Engineer: The target is the disulfide bond reductase DsbH, and the site spans helices and neighbouring strands. The binder is a nanobody, with residues numbered sequentially along each chain.

Target: MKKIVLIALFLIGAANLQAQELKWYTDVREAITVSNKEQKPMLMFFTGSDWCGWCIRLQNEVLKTAEFKKWATDNVVLVELDYPRSVPQTPELKSQNNELQQAFGIQGFPTIFFTSAETKDGRVNFKGLGKTGYVAGGPSAWLTVAEGIVHPKKM

Starting nanobody: ELQLVESGGGLVQAGGSLTVSCAASGFDIDDLAMHWSRQAPGKERELVATIYIIGDTKYADTVKGRFTISRDNAKNTLYLQMNSLKPEDTAMYYCARNEFFSLGKKYWGQGTQVTVSG

Backbone model:
Amino acid sequence: MKKIVLIALFLIGAANLQAQELKWYTDVREAITVSNKEQKPMLMFFTGSDWCGWCIRLQNEVLKTAEFKKWATDNVVLVELDYPRSVPQTPELKSQNNELQQAFGIQGFPTIFFTSAETKDGRVNFKGLGKTGYVAGGPSAWLTVAEGIVHPKKM
Amino acid sequence: ELQLVESGGGLVQAGGSLTVSCAASGFDIDDLAMHWSRQAPGKERELVATIYIIGDTKYADTVKGRFTISRDNAKNTLYLQMNSLKPEDTAMYYCARNEFFSLGKKYWGQGTQVTVSG
């Protein structure tokens, strides 16, 4: 009886861990490799995790929901580009994020870019599919916008 | 091999218009941000205009409303349409692209001269 109860608790815990195992990459080169292997575009989330109220609202209303997690698993590789004010970053991470902010013309947070990328001879090139930010109406409204960007109709 | 080749510079009267071009090879021009910069004699390079990956644009205040950056992806060519030209627009005009994971390095063309006579 104790072994069966431990197995059942482990399976419940594993299901919860599976729901929490949505991978957010912070190393963009690693994310590009995964994006190309899985043939999924990247969702690039430009955020201020410790100061941006609209970013926190987007996370709580959309990015942390089960509906988003299911959609994201099937459709994108998740990338976080964070610009914190109170938490230090390694020089490499800070340099990466600043270069991407400038290259994508990020002027406000949150911004979500959908991209694909390739590496040729050590050079990285991005193709932009579209962008969005905060969208009111919860995960359904936000995902309607995101779905149109990732899987556009021929219009 | 990556190449950026500017052309279309020349002499133009104040108040006139000119388009400069930048032909790109070795990469697709819409895969990253592209820039126009200029350098007048004895001055530092000045960023003039940027077109970002999905087509958003940004301009220096000194040219806003007069200059338009654009690209033709089929010709792999970047353009700068310059209207209402002033003598202070006289400079060598360069196109540039970003280079990622390179400590902020940009890749530059060799430039095309624009001279605006008063």

Analyst: All the structures and binding changes here are computed predictions, not laboratory measurements. Each mutant is compared with the parent sequence, meaning the best design so far.

Engineer: In the binder's CDR2, Ile54 rests against target Phe113, Gly128 and Lys131. How would Ile54 to Leu change the interaction?

Analyst: It is predicted to strengthen it. Leucine keeps those contacts and adds target Gly130, so its different branching probably fits these strands better. This mutant becomes the parent sequence.

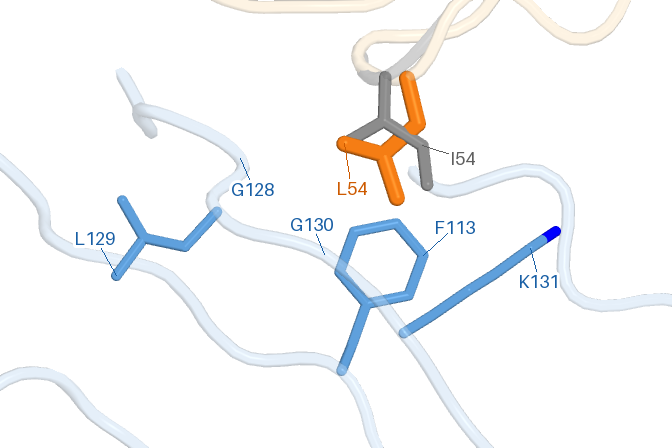
Ile54 to Leu near target Phe113, Gly130 and Lys131, with the old side chain gray, the new orange and target residues blue. Dashes in these pictures mark polar contacts in a single prediction; the text goes by what most predictions agree on, which may be fewer bonds.

Engineer: Asp31 in CDR1 touches target Asn125, pairs backbones with Phe126 and lies near the like-charged Glu118. Tyr52 in CDR2 meets target Phe104 and Gly105. Do Asp31 to Pro and Tyr52 to Asn strengthen the hold?

Analyst: No, predicted binding gets weaker, and the parent sequence stays. Pro31 touches only target Lys127, and Asn52 only Phe104. Proline lacks an amide hydrogen and restricts the backbone, which may explain the lost hydrogen bond, though either substitution could be responsible for the decline.

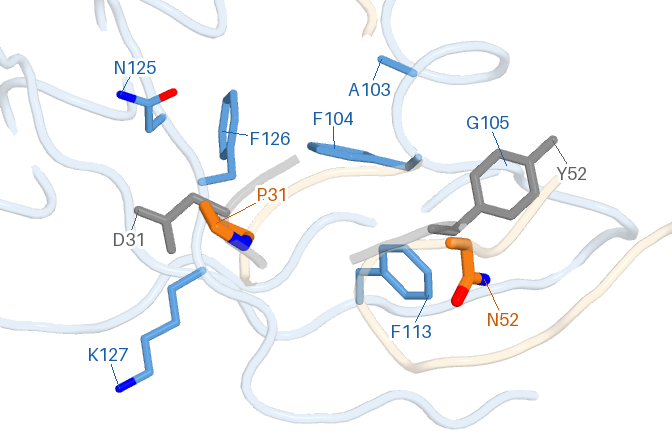
Asp31 to Pro and Tyr52 to Asn, with target Phe104, Phe126 and Lys127.

Engineer: In CDR3, binder Glu99 forms a salt bridge with target Arg123. Binder Phe101 contacts target Val28, Arg29 and Val124, and its backbone bonds to the target's own Glu99. How do you rate Glu99 to Tyr with Phe101 to Tyr for affinity?

Analyst: Negative, by prediction, so neither is kept. Tyr99 finds no stable partner, while Tyr101 hydrogen-bonds to target Gln96 but leaves both valines. Losing the bridge, the hydrophobic contacts or both probably outweighs that gain.

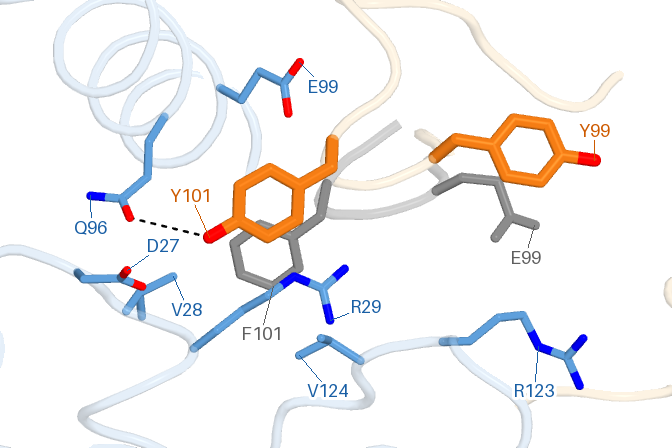
Glu99 to Tyr and Phe101 to Tyr, with target Arg29, Gln96 and Arg123.

Engineer: Binder Asp31 still sits near target Glu118, and Phe100 in CDR3 lies against target Leu100, Ala103, Val124 and Phe126. How do Asp31 to Thr and Phe100 to Tyr alter recognition?

Analyst: Modelled recognition improves, and both join the parent sequence. Thr31 keeps the backbone pairing, hydrogen-bonds to target Asn125 and removes a likely repulsion. Tyr100 adds target Phe104 to the ring's contacts. Either could account for the gain.

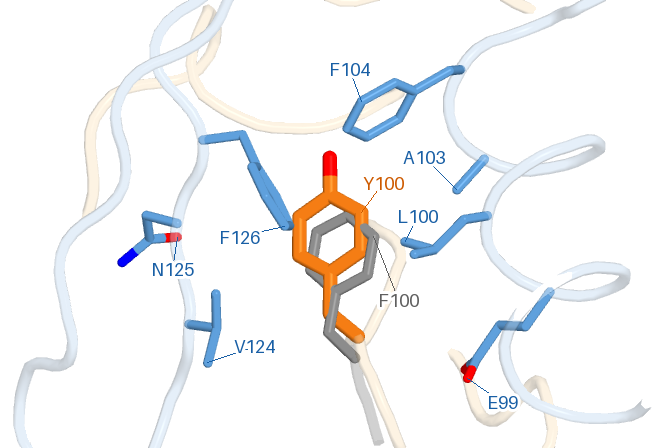
Phe100 to Tyr among target Ala103, Phe104, Val124 and Phe126.

Engineer: Binder Glu99 pairs with target Arg123, and Ser102 in CDR3 makes a backbone hydrogen bond to target Glu99. Would Glu99 to Arg with Ser102 to Lys strengthen the grip?

Analyst: No, the predicted grip is far weaker, so both are dropped. Arg99 has no lasting contact, and Lys102 only grazes target Glu99. Replacing the acidic partner of Arg123 with a positive charge is a plausible cause, though the lysine may contribute.

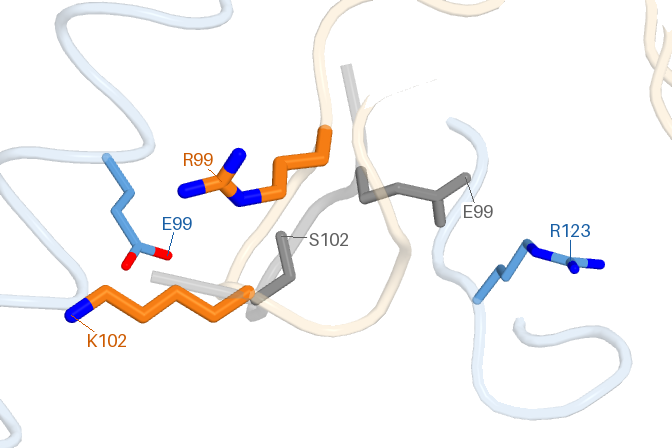
Glu99 to Arg and Ser102 to Lys, with target Glu99 and Arg123.

Engineer: Leu32 in CDR1 just brushes target Asn125 and Phe126, as Leu103 in CDR3 does target Ser95 and Glu99. What happens to affinity with Leu32 to Val and Leu103 to Gly?

Analyst: Predicted affinity rises, and both are carried forward. Val32 remains marginal, but the Gly103 backbone bonds to target Glu99. Binder Thr31 and Ile53 also gain contact with target Phe126, and binder Arg97 hydrogen-bonds to Asn125. The loops may settle better, though neither substitution can take sole credit.

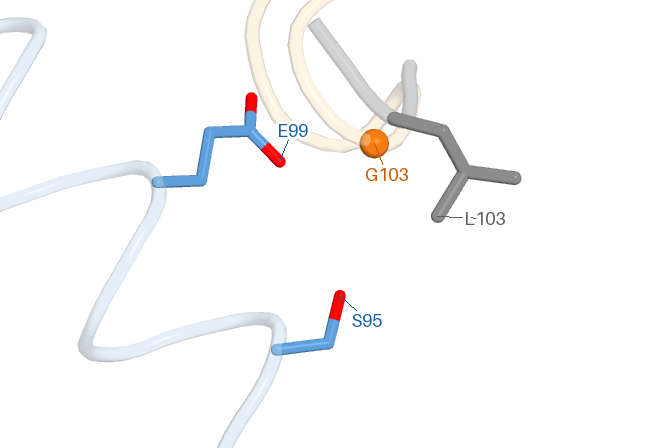
Leu103 to Gly beside target Ser95 and Glu99.

Engineer: In CDR3, Asn98 only skims target Ala103, and Gly104 skims target Glu99. How would Asn98 to Ser and Gly104 to Leu change the interaction?

Analyst: They are expected to leave it much the same, so the parent sequence stands. Ser98 makes no consistent contact, while Leu104 meets target Glu99 and Gln102 and forms a backbone bond to the former. The added contacts bring no evident benefit.

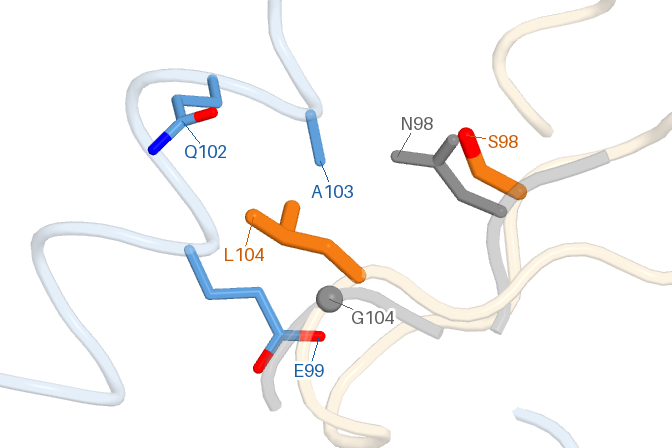
Asn98 to Ser and Gly104 to Leu, with target Glu99, Gln102 and Ala103.

Engineer: Binder Thr31 bonds to target Asn125 and Phe126, and Phe101 now nestles among target Val28, Arg29, Ile32, Val124 and Phe126. Do Thr31 to Ser and Phe101 to Ala tighten the hold?

Analyst: No, computed binding gets much weaker, and the mutant is set aside. Ser31 preserves both hydrogen bonds, whereas Ala101 retains only its backbone bond to target Glu99. That points to the missing ring, although the two changes are not separated.

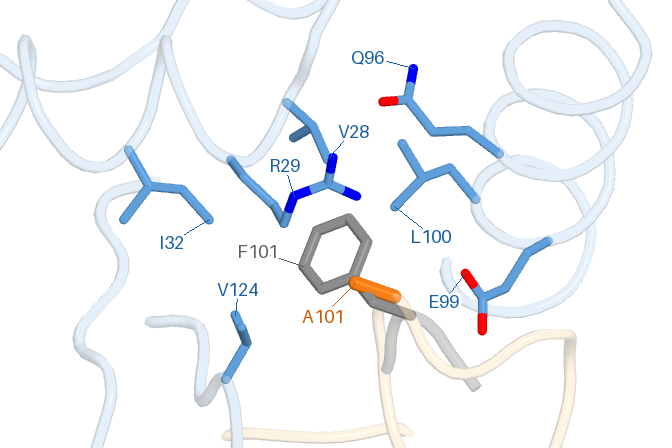
Phe101 to Ala, with target Val28, Arg29, Ile32 and Val124.

Engineer: Binder Asn98 hardly reaches target Ala103, while Phe101 fills that largely hydrophobic pocket. Are Asn98 to Arg and Phe101 to Glu together positive, negative or null for affinity?

Analyst: Strongly negative in the prediction, so neither stays. Arg98 reaches target Gln102, but Glu101 touches only Val124 and loses the backbone bond. A carboxylate is probably costly to bury among nonpolar side chains.

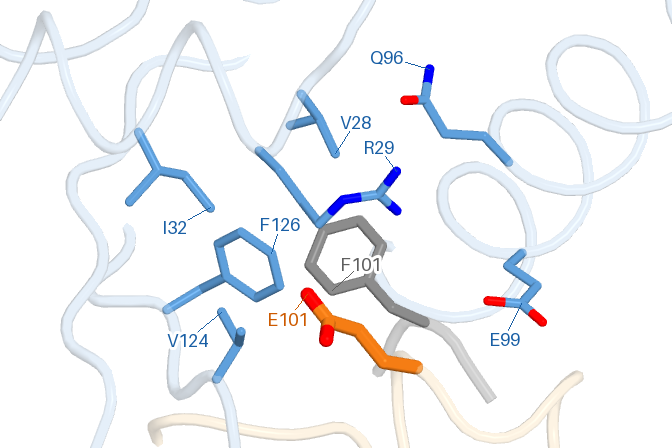
Phe101 to Glu, with target Val28, Ile32, Val124 and Phe126.

Engineer: Asp56 in CDR2 forms a salt bridge with target Lys131, and binder Phe101 occupies its pocket. How do Asp56 to Ser and Phe101 to Gln alter recognition?

Analyst: Predicted recognition worsens sharply, and the parent sequence is retained. Ser56 loses the bridge, and Gln101 keeps just target Arg29 and the backbone bond to target Glu99. A polar amide seems a poor replacement for the ring, but the bridge may matter too.

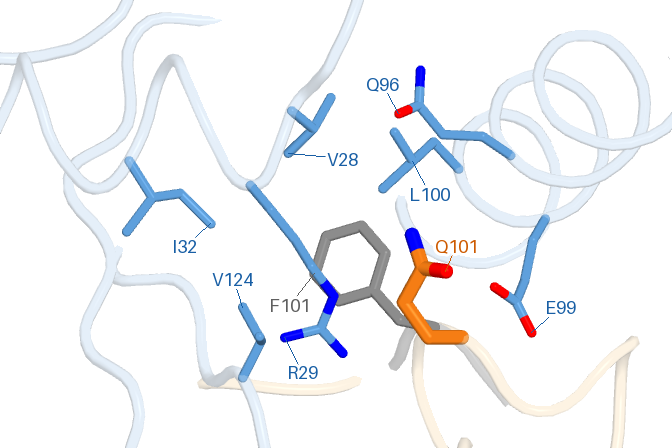
Phe101 to Gln, with target Val28, Arg29 and Glu99.

Engineer: Gly26 in CDR1 has no regular partner, while Ile53 in CDR2 lies on target Phe104, Phe113, Phe126 and Gly128. What happens to affinity with Gly26 to Glu and Ile53 to Val?

Analyst: Computed affinity holds steady, and neither is adopted. Glu26 approaches the like-charged target Asp121, and Val53 only brushes Phe126 and Gly128. Both look unfavorable, so the contacts don't explain this tolerance.

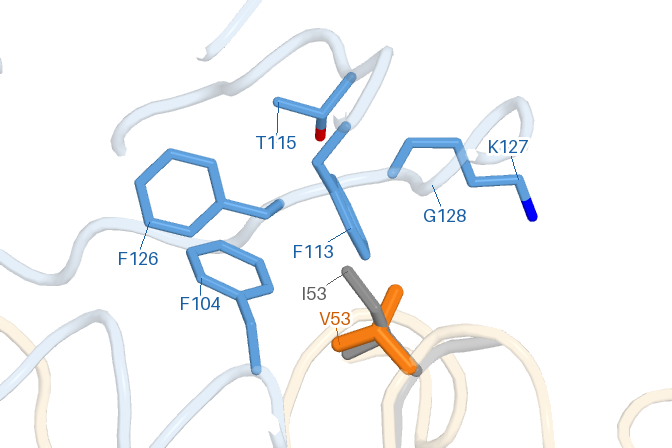
Ile53 to Val, with target Phe104, Phe113 and Phe126.

Engineer: Would Ile53 to Val alone, at that same aromatic patch, strengthen the grip?

Analyst: No, predicted binding stays roughly where it is, and isoleucine remains. Valine lightly touches target Phe104, Phe126 and Gly128, which suggests that isoleucine's fuller packing adds little.

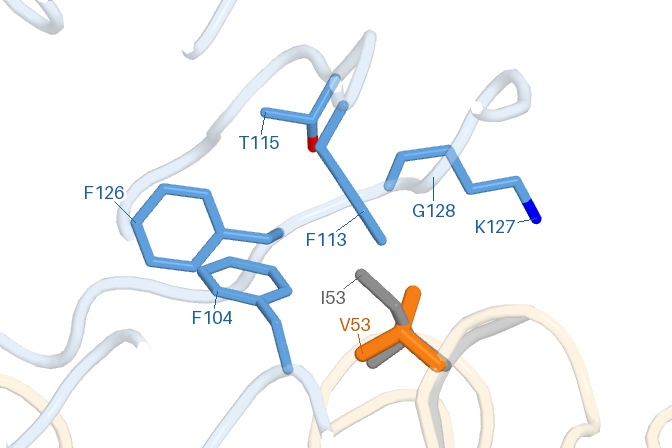
Ile53 to Val beside target Phe104, Phe126 and Gly128.

Engineer: Binder Val32 grazes target Asn125 and Phe126, and Phe101 spans the pocket between target Val28 and Val124. How would Val32 to Leu with Phe101 to Ala change the interaction?

Analyst: It is predicted to weaken it greatly, so both are discarded. Leu32 leans on target Phe126, but Ala101 again loses all the ring's packing. Two mutants sharing this alanine and a steep decline make it the likely cause.

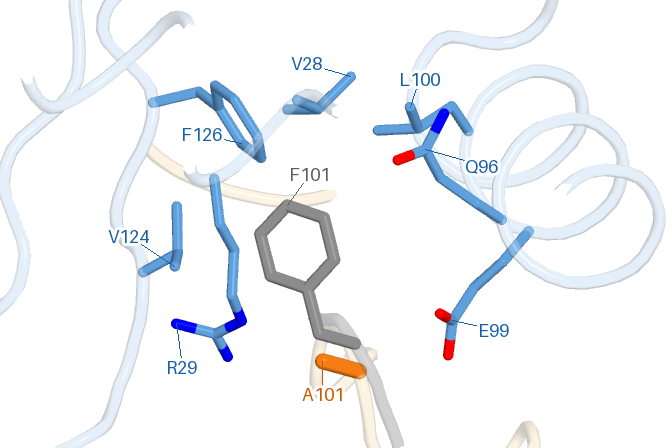
Phe101 to Ala, with target Val28, Arg29, Val124 and Phe126.

Engineer: In CDR3, Tyr100 contacts target Ala103, Phe104 and Val124 through Phe126, while Tyr107 scarcely meets target Arg123. Do Tyr100 to Val and Tyr107 to Trp strengthen the hold?

Analyst: No, modelled binding is about the same, and the parent sequence is unchanged. Val100 sits against target Leu100, Val124 and Phe126, and Trp107 against Arg123. A smaller hydrophobic residue may suffice at binder position 100, or the tryptophan may offset a loss.

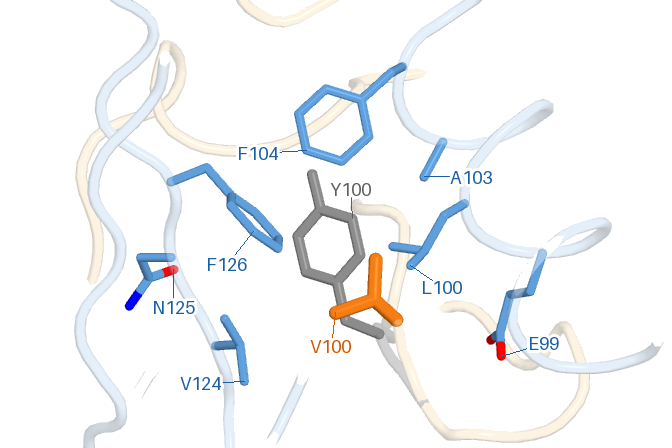
Tyr100 to Val, with target Leu100, Val124 and Phe126.

Engineer: Binder Gly103 bonds through its backbone to target Glu99. How do you rate Gly103 to Tyr for affinity?

Analyst: Most likely null, according to the prediction, so glycine stays. Tyrosine trades that bond for contact with target Ser95, perhaps an even exchange.

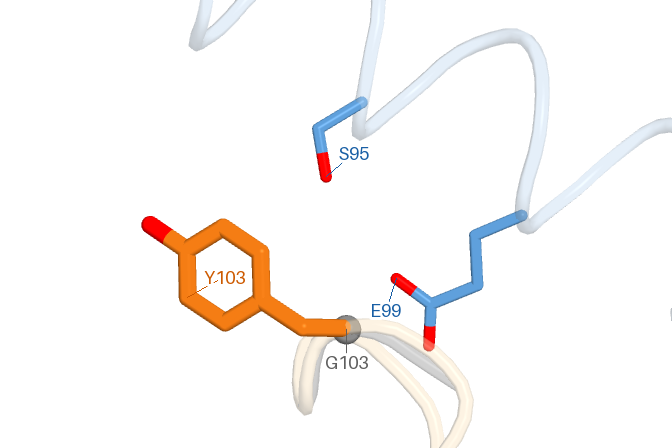
Gly103 to Tyr beside target Ser95 and Glu99.

Engineer: Which design ranks best overall?

Analyst: The one carrying Asp31 to Thr, Leu32 to Val, Ile54 to Leu, Phe100 to Tyr and Leu103 to Gly. Its predicted binding is far better than the start's, and its interface is modelled with confidence.

Final sequence: ELQLVESGGGLVQAGGSLTVSCAASGFDIDTVAMHWSRQAPGKERELVATIYILGDTKYADTVKGRFTISRDNAKNTLYLQMNSLKPEDTAMYYCARNEYFSGGKKYWGQGTQVTVSG

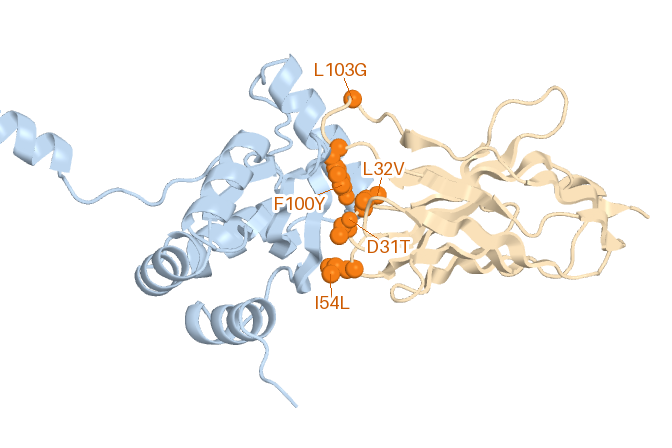
The final complex, with the target pale blue, the binder pale orange and side chains that differ from the start as orange spheres.

Engineer: What does this target want from a binder?

Analyst: Above all, the predictions favor binder Phe101 in the pocket of target Val28, Arg29, Ile32, Val124 and Phe126. Every mutant replacing it fares worse, though each carries a second substitution. They also favor hydrophobic packing at binder position 100, Leu54 against the strands, and a small neutral residue such as Thr31 that bonds to target Asn125 while pairing backbones with Phe126.

Around that core, the favored design has acidic binder Glu99 and Asp56 facing target Arg123 and Lys131, and CDR3 backbone bonds to target Glu99. Binder positions 53 and 103 tolerate some change in size. The predictions argue against small or more polar residues at binder position 101 and, less certainly, against losing the acid at 99 or combining proline at 31 with asparagine at 52.